# Designing a nanobody against a BrnT family toxin from Spirochaetales

Target sequence: MRLDGIDWDDEKNATNKRLHHVDFEDAQYIFWDGNRLEREDKSEGNTSGEERWQTLGMVGKTLFVVYAERGNAKRIITARIATKKERRSYNGYYQIEGEGWTKAT

Starting nanobody, numbered sequentially along its chain: QVQLQESGGGLVQAGGSLRLSCKASGITSPFTLTTWYRQAPGKERELVALIYKDGSKGTVDSVKGRFTISRDNVQNTVYLEMNNLKPEDTAVYYCNANDNEREAEYWGQGTQVTVSS

This is the structural model for those sequences.
């Protein structure tokens, strides 16, 4: 069941589960993490013209989630387990550095 | 050695209440995240509620308003208070804890909750 204001493409979720073993139904709870980090996704894969965001936060393990903002909604595009470097960034207790991360709150 | 022990499960009639406990032993620092999952027979394990070290918390829609997660730092225990129980809440409830700094994950053995109509 999707949280209010959260959406995704079911076919993309199926692909994400196969490739990354992360279900968007679980990943959506990253937005409950008050200590999550966010930064704008300026990668070449962003072809939509929408603002995309990268998020580090915990749902079980530390996850890396990419979402697009569409009006008042967030659309999850990909979700995977964070790398060791990304987990260290999250664990820096608000002293995250030079890679453009900011706390969401 | 870190261990999680769930307790408080049992048989209850619909509309009844239970309080589950997840007591941690062998810890040297608080967990980054503690999560309650449940698993009914023949179904996948599903997230029910979670609580972060900073006190941020939440419950999934199917139990919102009925279940409350909380933590007692003196007792090193996370609670799941379950009210107005329904037969569909019948499952084994598992406590999961993550210590992100130590890169460690822990699971309890589970506690059965059975809600009769």
């Amino acid at each position: 069941m999707r949280l209010d204001g959260i959406d995704w493409d079911d076919e993309k979720n199926a692909t994400n589960k196969r490739l990354h073993h992360v279900d968007f139904e679980d990943a959506q709870y990253i937005f409950w993490d008050g200590n999550r980090l966010e930064r704008e996704d300026k990668s070449e894969g962003n072809t939509s013209g929408e603002e995309r965001w990268q998020t580090l936060g915990m749902v079980g393990k530390t996850l890396f989630v990419v979402y697009a903002e569409r009006g008042n909604a967030k659309r999850i595009i990909t979700a995977r387990i964070a790398t060791k470097k990304e987990r260290r960034s999250y664990n820096g207790y608000y002293q995250i550095e030079g890679e453009g991360w900011t706390k969401a709150t | 050695q870190v261990q999680l022990q769930e307790s408080g499960g049992g048989l209850v009639q619909a509309g009844g209440s239970l309080r589950l406990s997840c007591k941690a032993s062998g810890i040297t620092s608080p967990f980054t995240l503690t999560t309650w999952y449940r698993q009914a027979p023949g179904k996948e394990r599903e997230l029910v509620a979670l609580i972060y070290k900073d006190g941020s918390k939440g419950t999934v829609d199917s139990v919102k308003g009925r279940f409350t997660i909380s933590r007692d730092n003196v007792q090193n225990t996370v609670y799941l208070e379950m009210n107005n129980l329904k037969p569909e809440d019948t499952a084994v409830y598992y406590c999961n804890a993550n210590d992100n700094e130590r890169e460690a994950e822990y699971w309890g053995q589970g506690t059965q909750v059975t809600v009769s109509s």

All structures and binding outcomes here are computed predictions, not measurements.

## Round 1: Thr32 to Asp, Arg102 to Leu

What happens when the nanobody gains an acid in CDR1 and loses a base in CDR3?

Result: The modelled interface improves, and this becomes the running best. Asp32 rests against the target's Met58, as threonine did, and neither side chain at 102 makes a lasting contact. The contacts do not explain the gain.

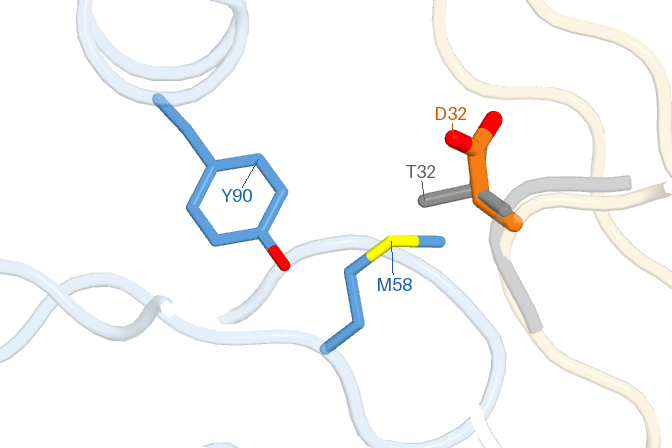
Thr32 to Asp near the target's Met58 and Tyr90, with the old side chain gray, the new one orange and target residues blue. Here and below, any dashes link polar atoms that lie close in one sampled model; only those that persist from model to model count as bonds in the text.

## Round 2: Tyr52 to Leu, Gly58 to Asn

How does CDR2 respond to leucine in place of a ring, with a side chain added at 58?

Result: The design ranks far lower than the running best. Tyr52 lay against the target's Trp32, Asp33 and Met58 and hydrogen-bonded to the Met58 backbone, while Gly58 only grazed Trp32. The variant has no reliable placement. Leucine lacks both ring and hydroxyl, a plausible cause, though Asn58 may contribute.

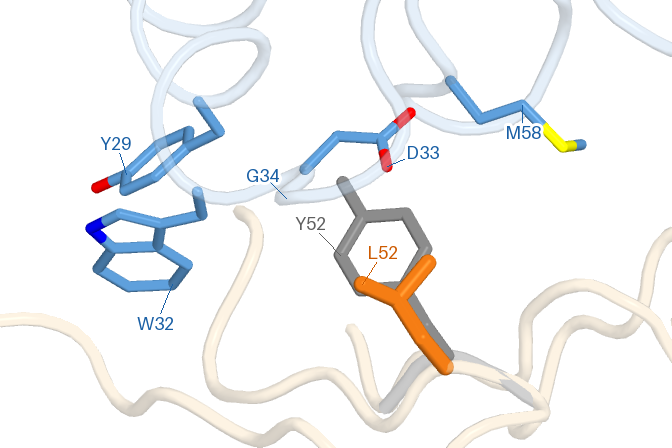
Tyr52 to Leu among the target's Trp32, Asp33 and Met58.

## Round 3: Leu33 to Met, Tyr52 to Arg

What do long, flexible side chains do at these CDR1 and CDR2 positions?

Result: The modelled interface deteriorates sharply. Leu33 covered the target's Met58, Val59 and Gly60, a nonpolar stretch suited to leucine. Arginine at 52 could in principle pair with the target's Asp33, but no dependable complex emerges. Either mutation may spoil the fit around the target's Met58.

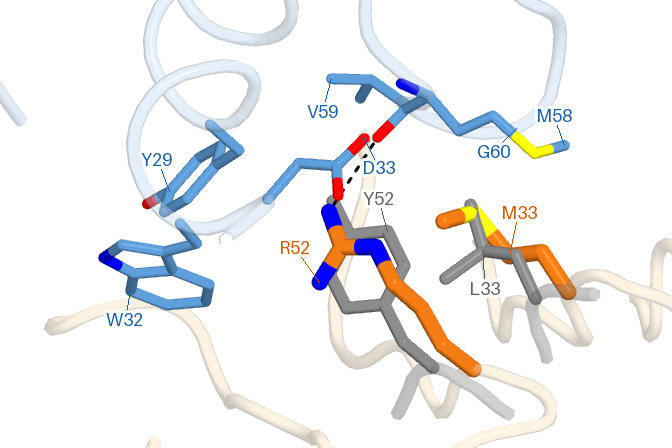
Tyr52 to Arg and Leu33 to Met, with the target's Trp32, Asp33, Met58, Val59 and Gly60.

## Round 4: Asn100 to Asp, Glu101 to Asp

How do two neighbouring aspartates fare in CDR3?

Result: This variant ranks far below the running best. Asn100 touched the target's Met58, Arg87 and Asn91 and hydrogen-bonded to Thr62 and Asn91; Glu101 only brushed Asn91. The new binding mode is uncertain. Aspartate keeps asparagine's shape but trades a hydrogen-bond donor for a charge, which may suit this site poorly.

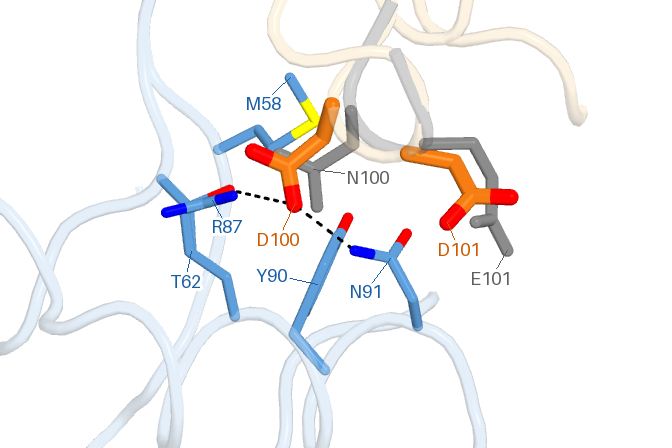
Asn100 to Asp and Glu101 to Asp near the target's Thr62, Arg87 and Asn91.

## Round 5: Thr35 to Ile, Gly58 to Pro

What comes of nonpolar replacements at these CDR1 and CDR2 positions?

Result: The design ranks lower. Ile35 skims the target's Val59 and Gly60, where threonine had no regular contact, and Pro58 settles against Tyr29 and Trp32. However, the nanobody's Leu50 moves from Trp32 to Tyr29, its Leu33 leaves Gly60, and its Asp54 loses a hydrogen bond to Asn35. The new packing seems to come at the expense of established contacts.

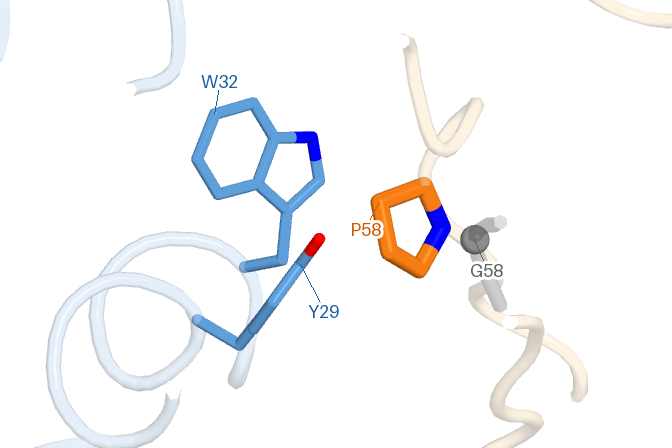
Gly58 to Pro beside the target's Tyr29 and Trp32.

## Round 6: Asn96 to His, Asn98 to Tyr, Glu101 to Ser

How does CDR3 take two new rings and a shorter side chain at 101?

Result: The modelled interface improves, and all three mutations are carried forward. His96 sits against the target's Gly60, which asparagine hardly reached. Asn98 touched Gly60 and hydrogen-bonded to its backbone; Tyr98 instead spans Met58, Gly60 and Lys61 and hydrogen-bonds to Thr62. Ser101, like glutamate, only grazes the target's Asn91.

The nanobody's Glu105 also gains packing against Lys61, while its Asn100 leaves Met58. Glycine leaves the target's backbone exposed, so flat rings plausibly fit well here, though no mutation is tested alone.

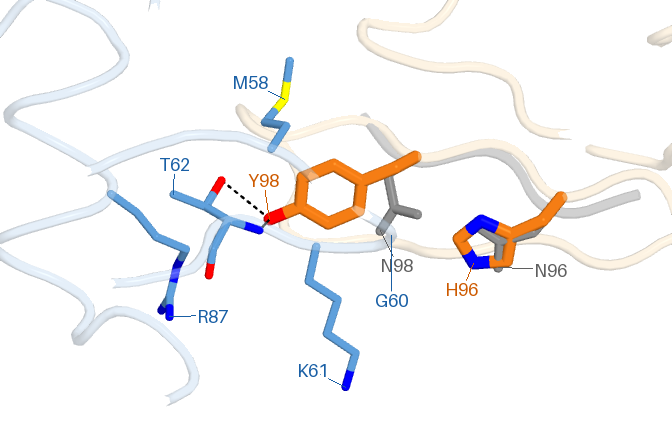
Asn98 to Tyr and Asn96 to His, with the target's Met58, Gly60, Lys61 and Thr62.

## Round 7: Tyr52 to Gln, Ser101 to Gly

What follows from an amide at CDR2 position 52 and no side chain at 101 in CDR3?

Result: The variant ranks below the running best. Gln52 hydrogen-bonds to the target's Asp33 and Asn35 and still touches Met58, but gives up tyrosine's contact with Trp32 and its bond to the Met58 backbone. Gly101 stays peripheral, near the target's Arg87 and Asn91. The new polar bonds probably cannot replace what the ring supplied.

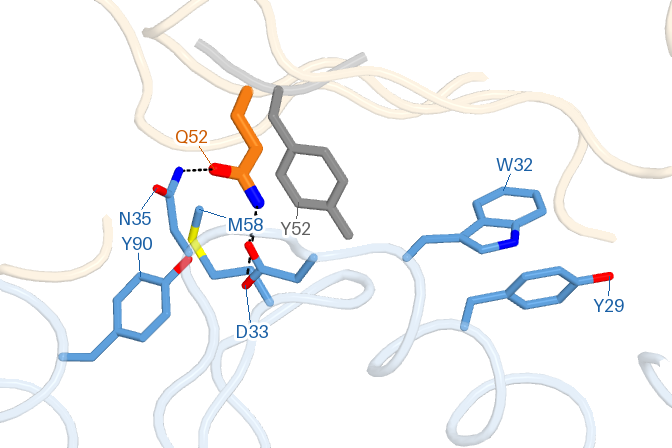
Tyr52 to Gln among the target's Trp32, Asp33, Asn35 and Met58.

## Round 8: Leu33 to Phe, Leu50 to Phe, Tyr52 to Gly

What if the ring leaves position 52 and rings appear at 33 and 50?

Result: The modelled interface deteriorates greatly. Leu33 lay along the target's Met58 to Gly60, and both Leu50 and Tyr52 met its Trp32. With no trustworthy placement for the variant, we can only suspect that glycine leaves a gap the phenylalanines cannot fill.

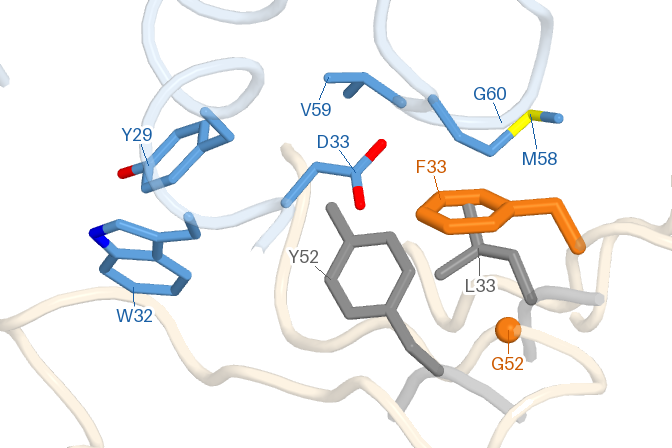
Leu33 to Phe and Tyr52 to Gly near the target's Trp32, Met58, Val59 and Gly60.

## Round 9: Gly58 to Met, Asn100 to Ser

How does a larger residue in CDR2 combine with a smaller one in CDR3?

Result: The design ranks lower. The nanobody's new Met58 leans on the target's Trp32, but its Tyr52 loses that contact. Ser100 keeps a hydrogen bond to the target's Asn91 while losing the packing there and the bond to Thr62. Serine may be too short to bridge both partners, and methionine may crowd the tyrosine away.

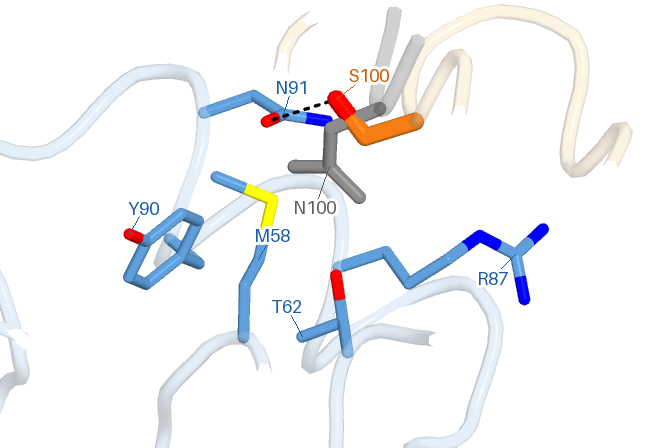
Asn100 to Ser, with the target's Thr62 and Asn91.

## Round 10: Asp54 to Ile, Gly58 to Ser

What happens when CDR2 swaps an acid for a hydrocarbon and gains a hydroxyl?

Result: The modelled interface deteriorates. Isoleucine cannot make Asp54's hydrogen bond to the target's Asn35 and scarcely reaches it. Ser58 and the framework's Leu47 and Val60 now meet the target's Trp32, and Tyr98 gains contact with Thr62, but Tyr52 again loses Trp32. Either loss could outweigh the gains.

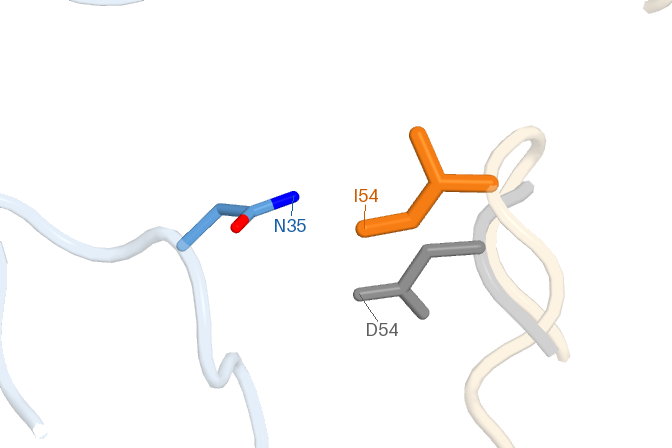
Asp54 to Ile beside the target's Asn35.

## Round 11: Leu33 to Glu, Tyr52 to Phe, Glu105 to Gln

Suppose we add a charge in CDR1, remove a hydroxyl in CDR2 and neutralize an acid in CDR3. What then?

Result: The design ranks far lower, and its placement is unreliable. Glu33 brings charge to a position that faced the target's nonpolar Met58 and Val59. Phe52 lacks tyrosine's hydrogen-bonding hydroxyl, and Gln105 cannot keep the salt bridge to the target's Lys61. Any of these could be responsible.

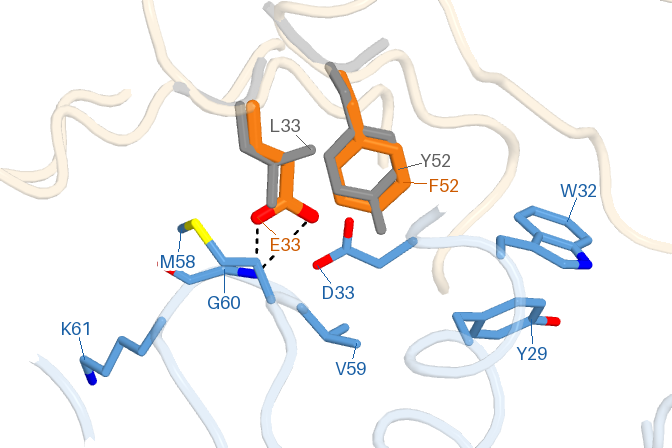
Tyr52 to Phe and Leu33 to Glu, with the target's Trp32, Asp33, Met58, Val59 and Gly60.

## Round 12: Lys57 to Thr, Thr59 to Ser

What is the effect of shortening two side chains in CDR2?

Result: The variant ranks higher and becomes the running best. Position 57 has no persistent contact before or after, and Ser59 brushes the target's Trp32 as threonine did. The framework's Leu47 gains contact with Trp32, so the benefit may come indirectly, through a small adjustment in fit.

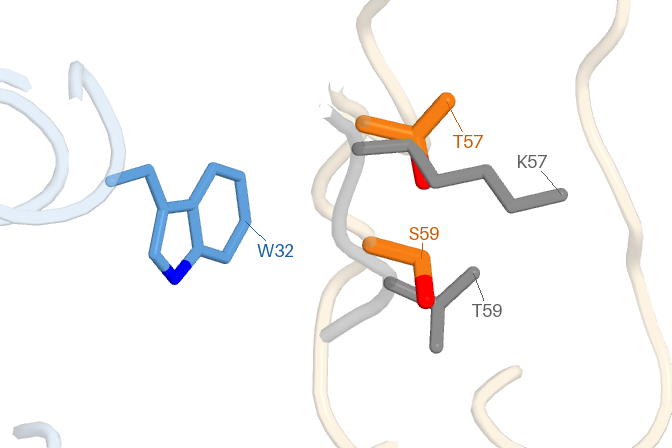
Thr59 to Ser and Lys57 to Thr, with the target's Trp32.

## Round 13: Leu33 to Tyr, Leu50 to Trp, Tyr98 to Gln

How does the design fare with rings added in CDR1 and CDR2 and one removed from CDR3?

Result: The modelled interface deteriorates. Tyr33 keeps only the target's Met58 from leucine's contacts, while Trp50 reaches Tyr29 as well as Trp32. Gln98 merely skims the surface where tyrosine packed and hydrogen-bonded to Thr62. The nanobody shifts, gaining some contacts elsewhere, but its Asp32 leaves Met58 and its Leu47 leaves Trp32. Added bulk and the missing CDR3 ring may both unsettle it.

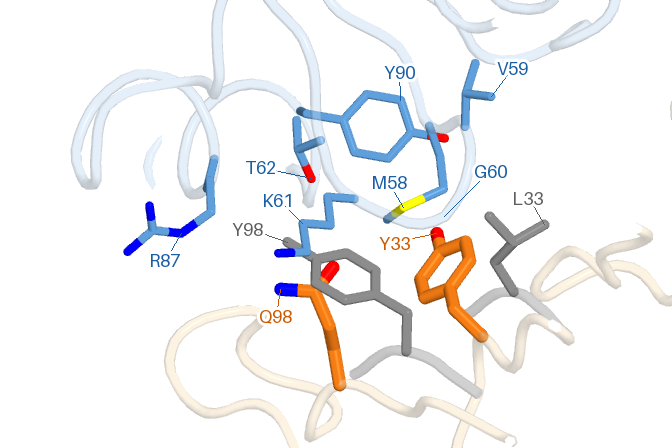
Tyr98 to Gln and Leu33 to Tyr along the target's Met58 to Thr62.

## Round 14: Ser59 to Thr, Tyr98 to Asn

What happens when these CDR2 and CDR3 positions return to their starting residues?

Result: The design falls far lower in the ranking. Position 59 still just grazes the target's Trp32. Asn98 touches Met58 and bonds to the Gly60 backbone, but loses tyrosine's contacts with Lys61 and Thr62. Nearby, the nanobody's Asn100 regains Met58 but loses backbone hydrogen bonds with Arg87, and its Ser101 loses a bond to Asn91. This suggests that Tyr98 also helps position the rest of its loop.

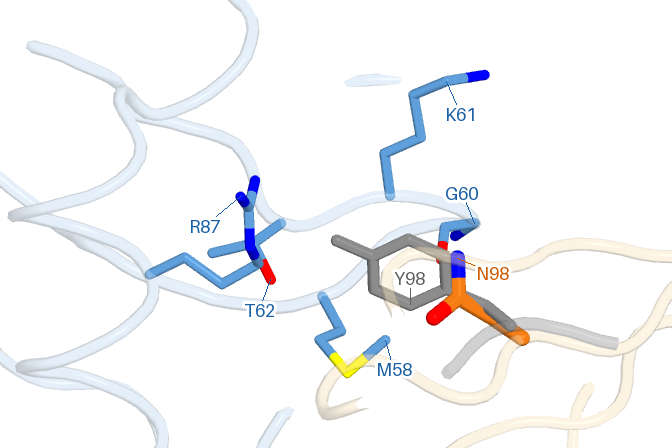
Tyr98 to Asn, with the target's Met58, Gly60, Lys61 and Thr62.

## Round 15: Ser59 to Ile, His96 to Leu, Asn100 to Trp

How do three hydrophobic replacements across CDR2 and CDR3 perform?

Result: The modelled interface deteriorates severely, leaving no credible binding mode. Ser59 was marginal and His96 lay against the target's Gly60, while Asn100 hydrogen-bonded to its Thr62, Arg87 and Asn91. Tryptophan may be too bulky for that polar site, although the other mutations could share the blame.

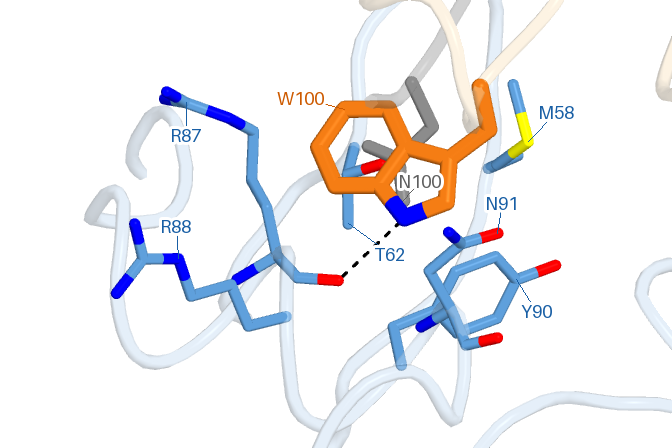
Asn100 to Trp among the target's Thr62, Arg87 and Asn91.

## Round 16: Leu50 to Ile, Asp54 to His

What does CDR2 make of a leucine isomer and a ring in place of an acid?

Result: The variant ranks far below the running best. Ile50 still meets the target's Trp32, but His54 loses aspartate's hydrogen bond to Asn35. In CDR3, Tyr98 loses its bond to the target's Thr62 backbone, and Glu105 its packing against Lys61. Round 10 also points to a role for Asp54, but the contacts only partly explain so large a drop.

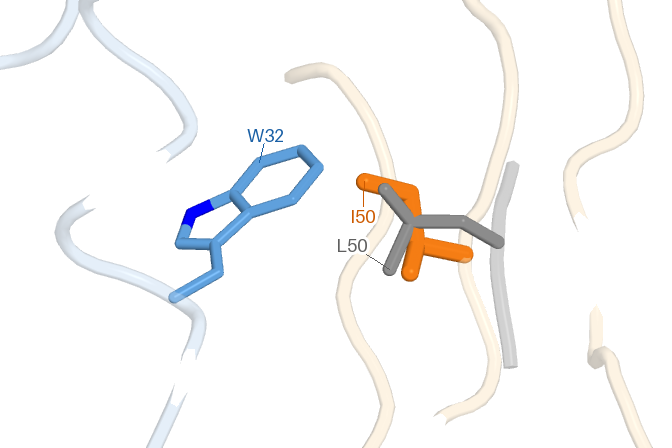
Leu50 to Ile beside the target's Trp32.

## Round 17: His96 to Ser, Asn100 to Ile

How does CDR3 respond to a small polar residue at 96 and a branched nonpolar one at 100?

Result: The modelled interface deteriorates. Ser96 no longer holds the target's Gly60, and the nanobody's Tyr98 loses that contact too. Ile100 rests against the target's Tyr90 and Asn91 but makes none of asparagine's hydrogen bonds. Nonpolar contact seems a poor substitute here, though the missing histidine may also matter.

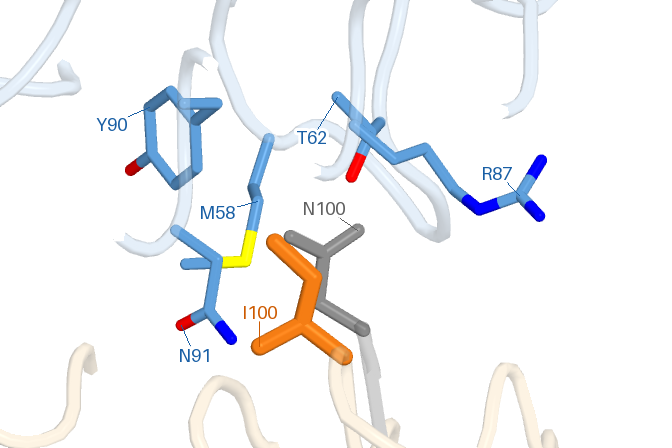
Asn100 to Ile near the target's Thr62, Arg87, Tyr90 and Asn91.

## The overall best design

The best design comes from round 12 and also carries the mutations of rounds 1 and 6. It ranks far higher than the start, and its interface is predicted with confidence.

Final sequence: QVQLQESGGGLVQAGGSLRLSCKASGITSPFDLTTWYRQAPGKERELVALIYKDGSTGSVDSVKGRFTISRDNVQNTVYLEMNNLKPEDTAVYYCHAYDNSLEAEYWGQGTQVTVSS

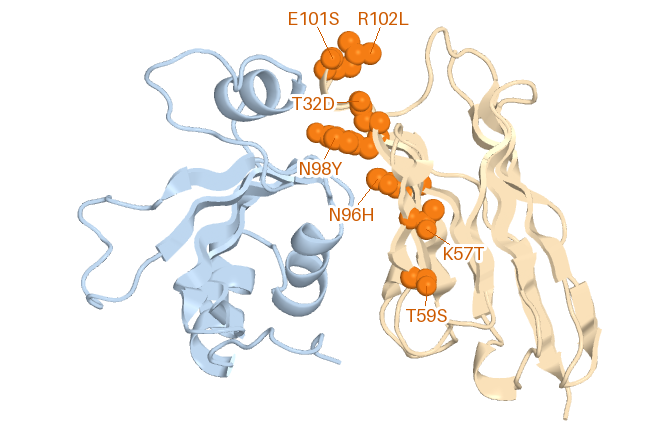
The final complex, with the target pale blue, the nanobody pale orange and side chains that differ from the start as orange spheres.

## What does this target want from a binder?

Because mutations always came in groups, preferences at single positions are inferences.

Around the target's Trp32 and Met58, the predictions favor Tyr52, which combines a ring with a hydrogen bond, flanked by moderate-sized nonpolar residues at 33, 47 and 50. They also favor Asp54 as a partner for the target's Asn35, and glycine at nanobody position 58.

Along the target's Gly60 to Thr62, they favor the rings of His96 and Tyr98. The compact, neutral Asn100 links the target's Thr62, Arg87 and Asn91. Glu103 and Glu105 form salt bridges with its Arg87 and Lys61, although Glu103 was never varied.

The predictions disfavor replacing either tyrosine, Asp54 or Asn100, putting bulk or charge at nanobody position 33, and adding packing near the target's Trp32 that displaces existing contacts.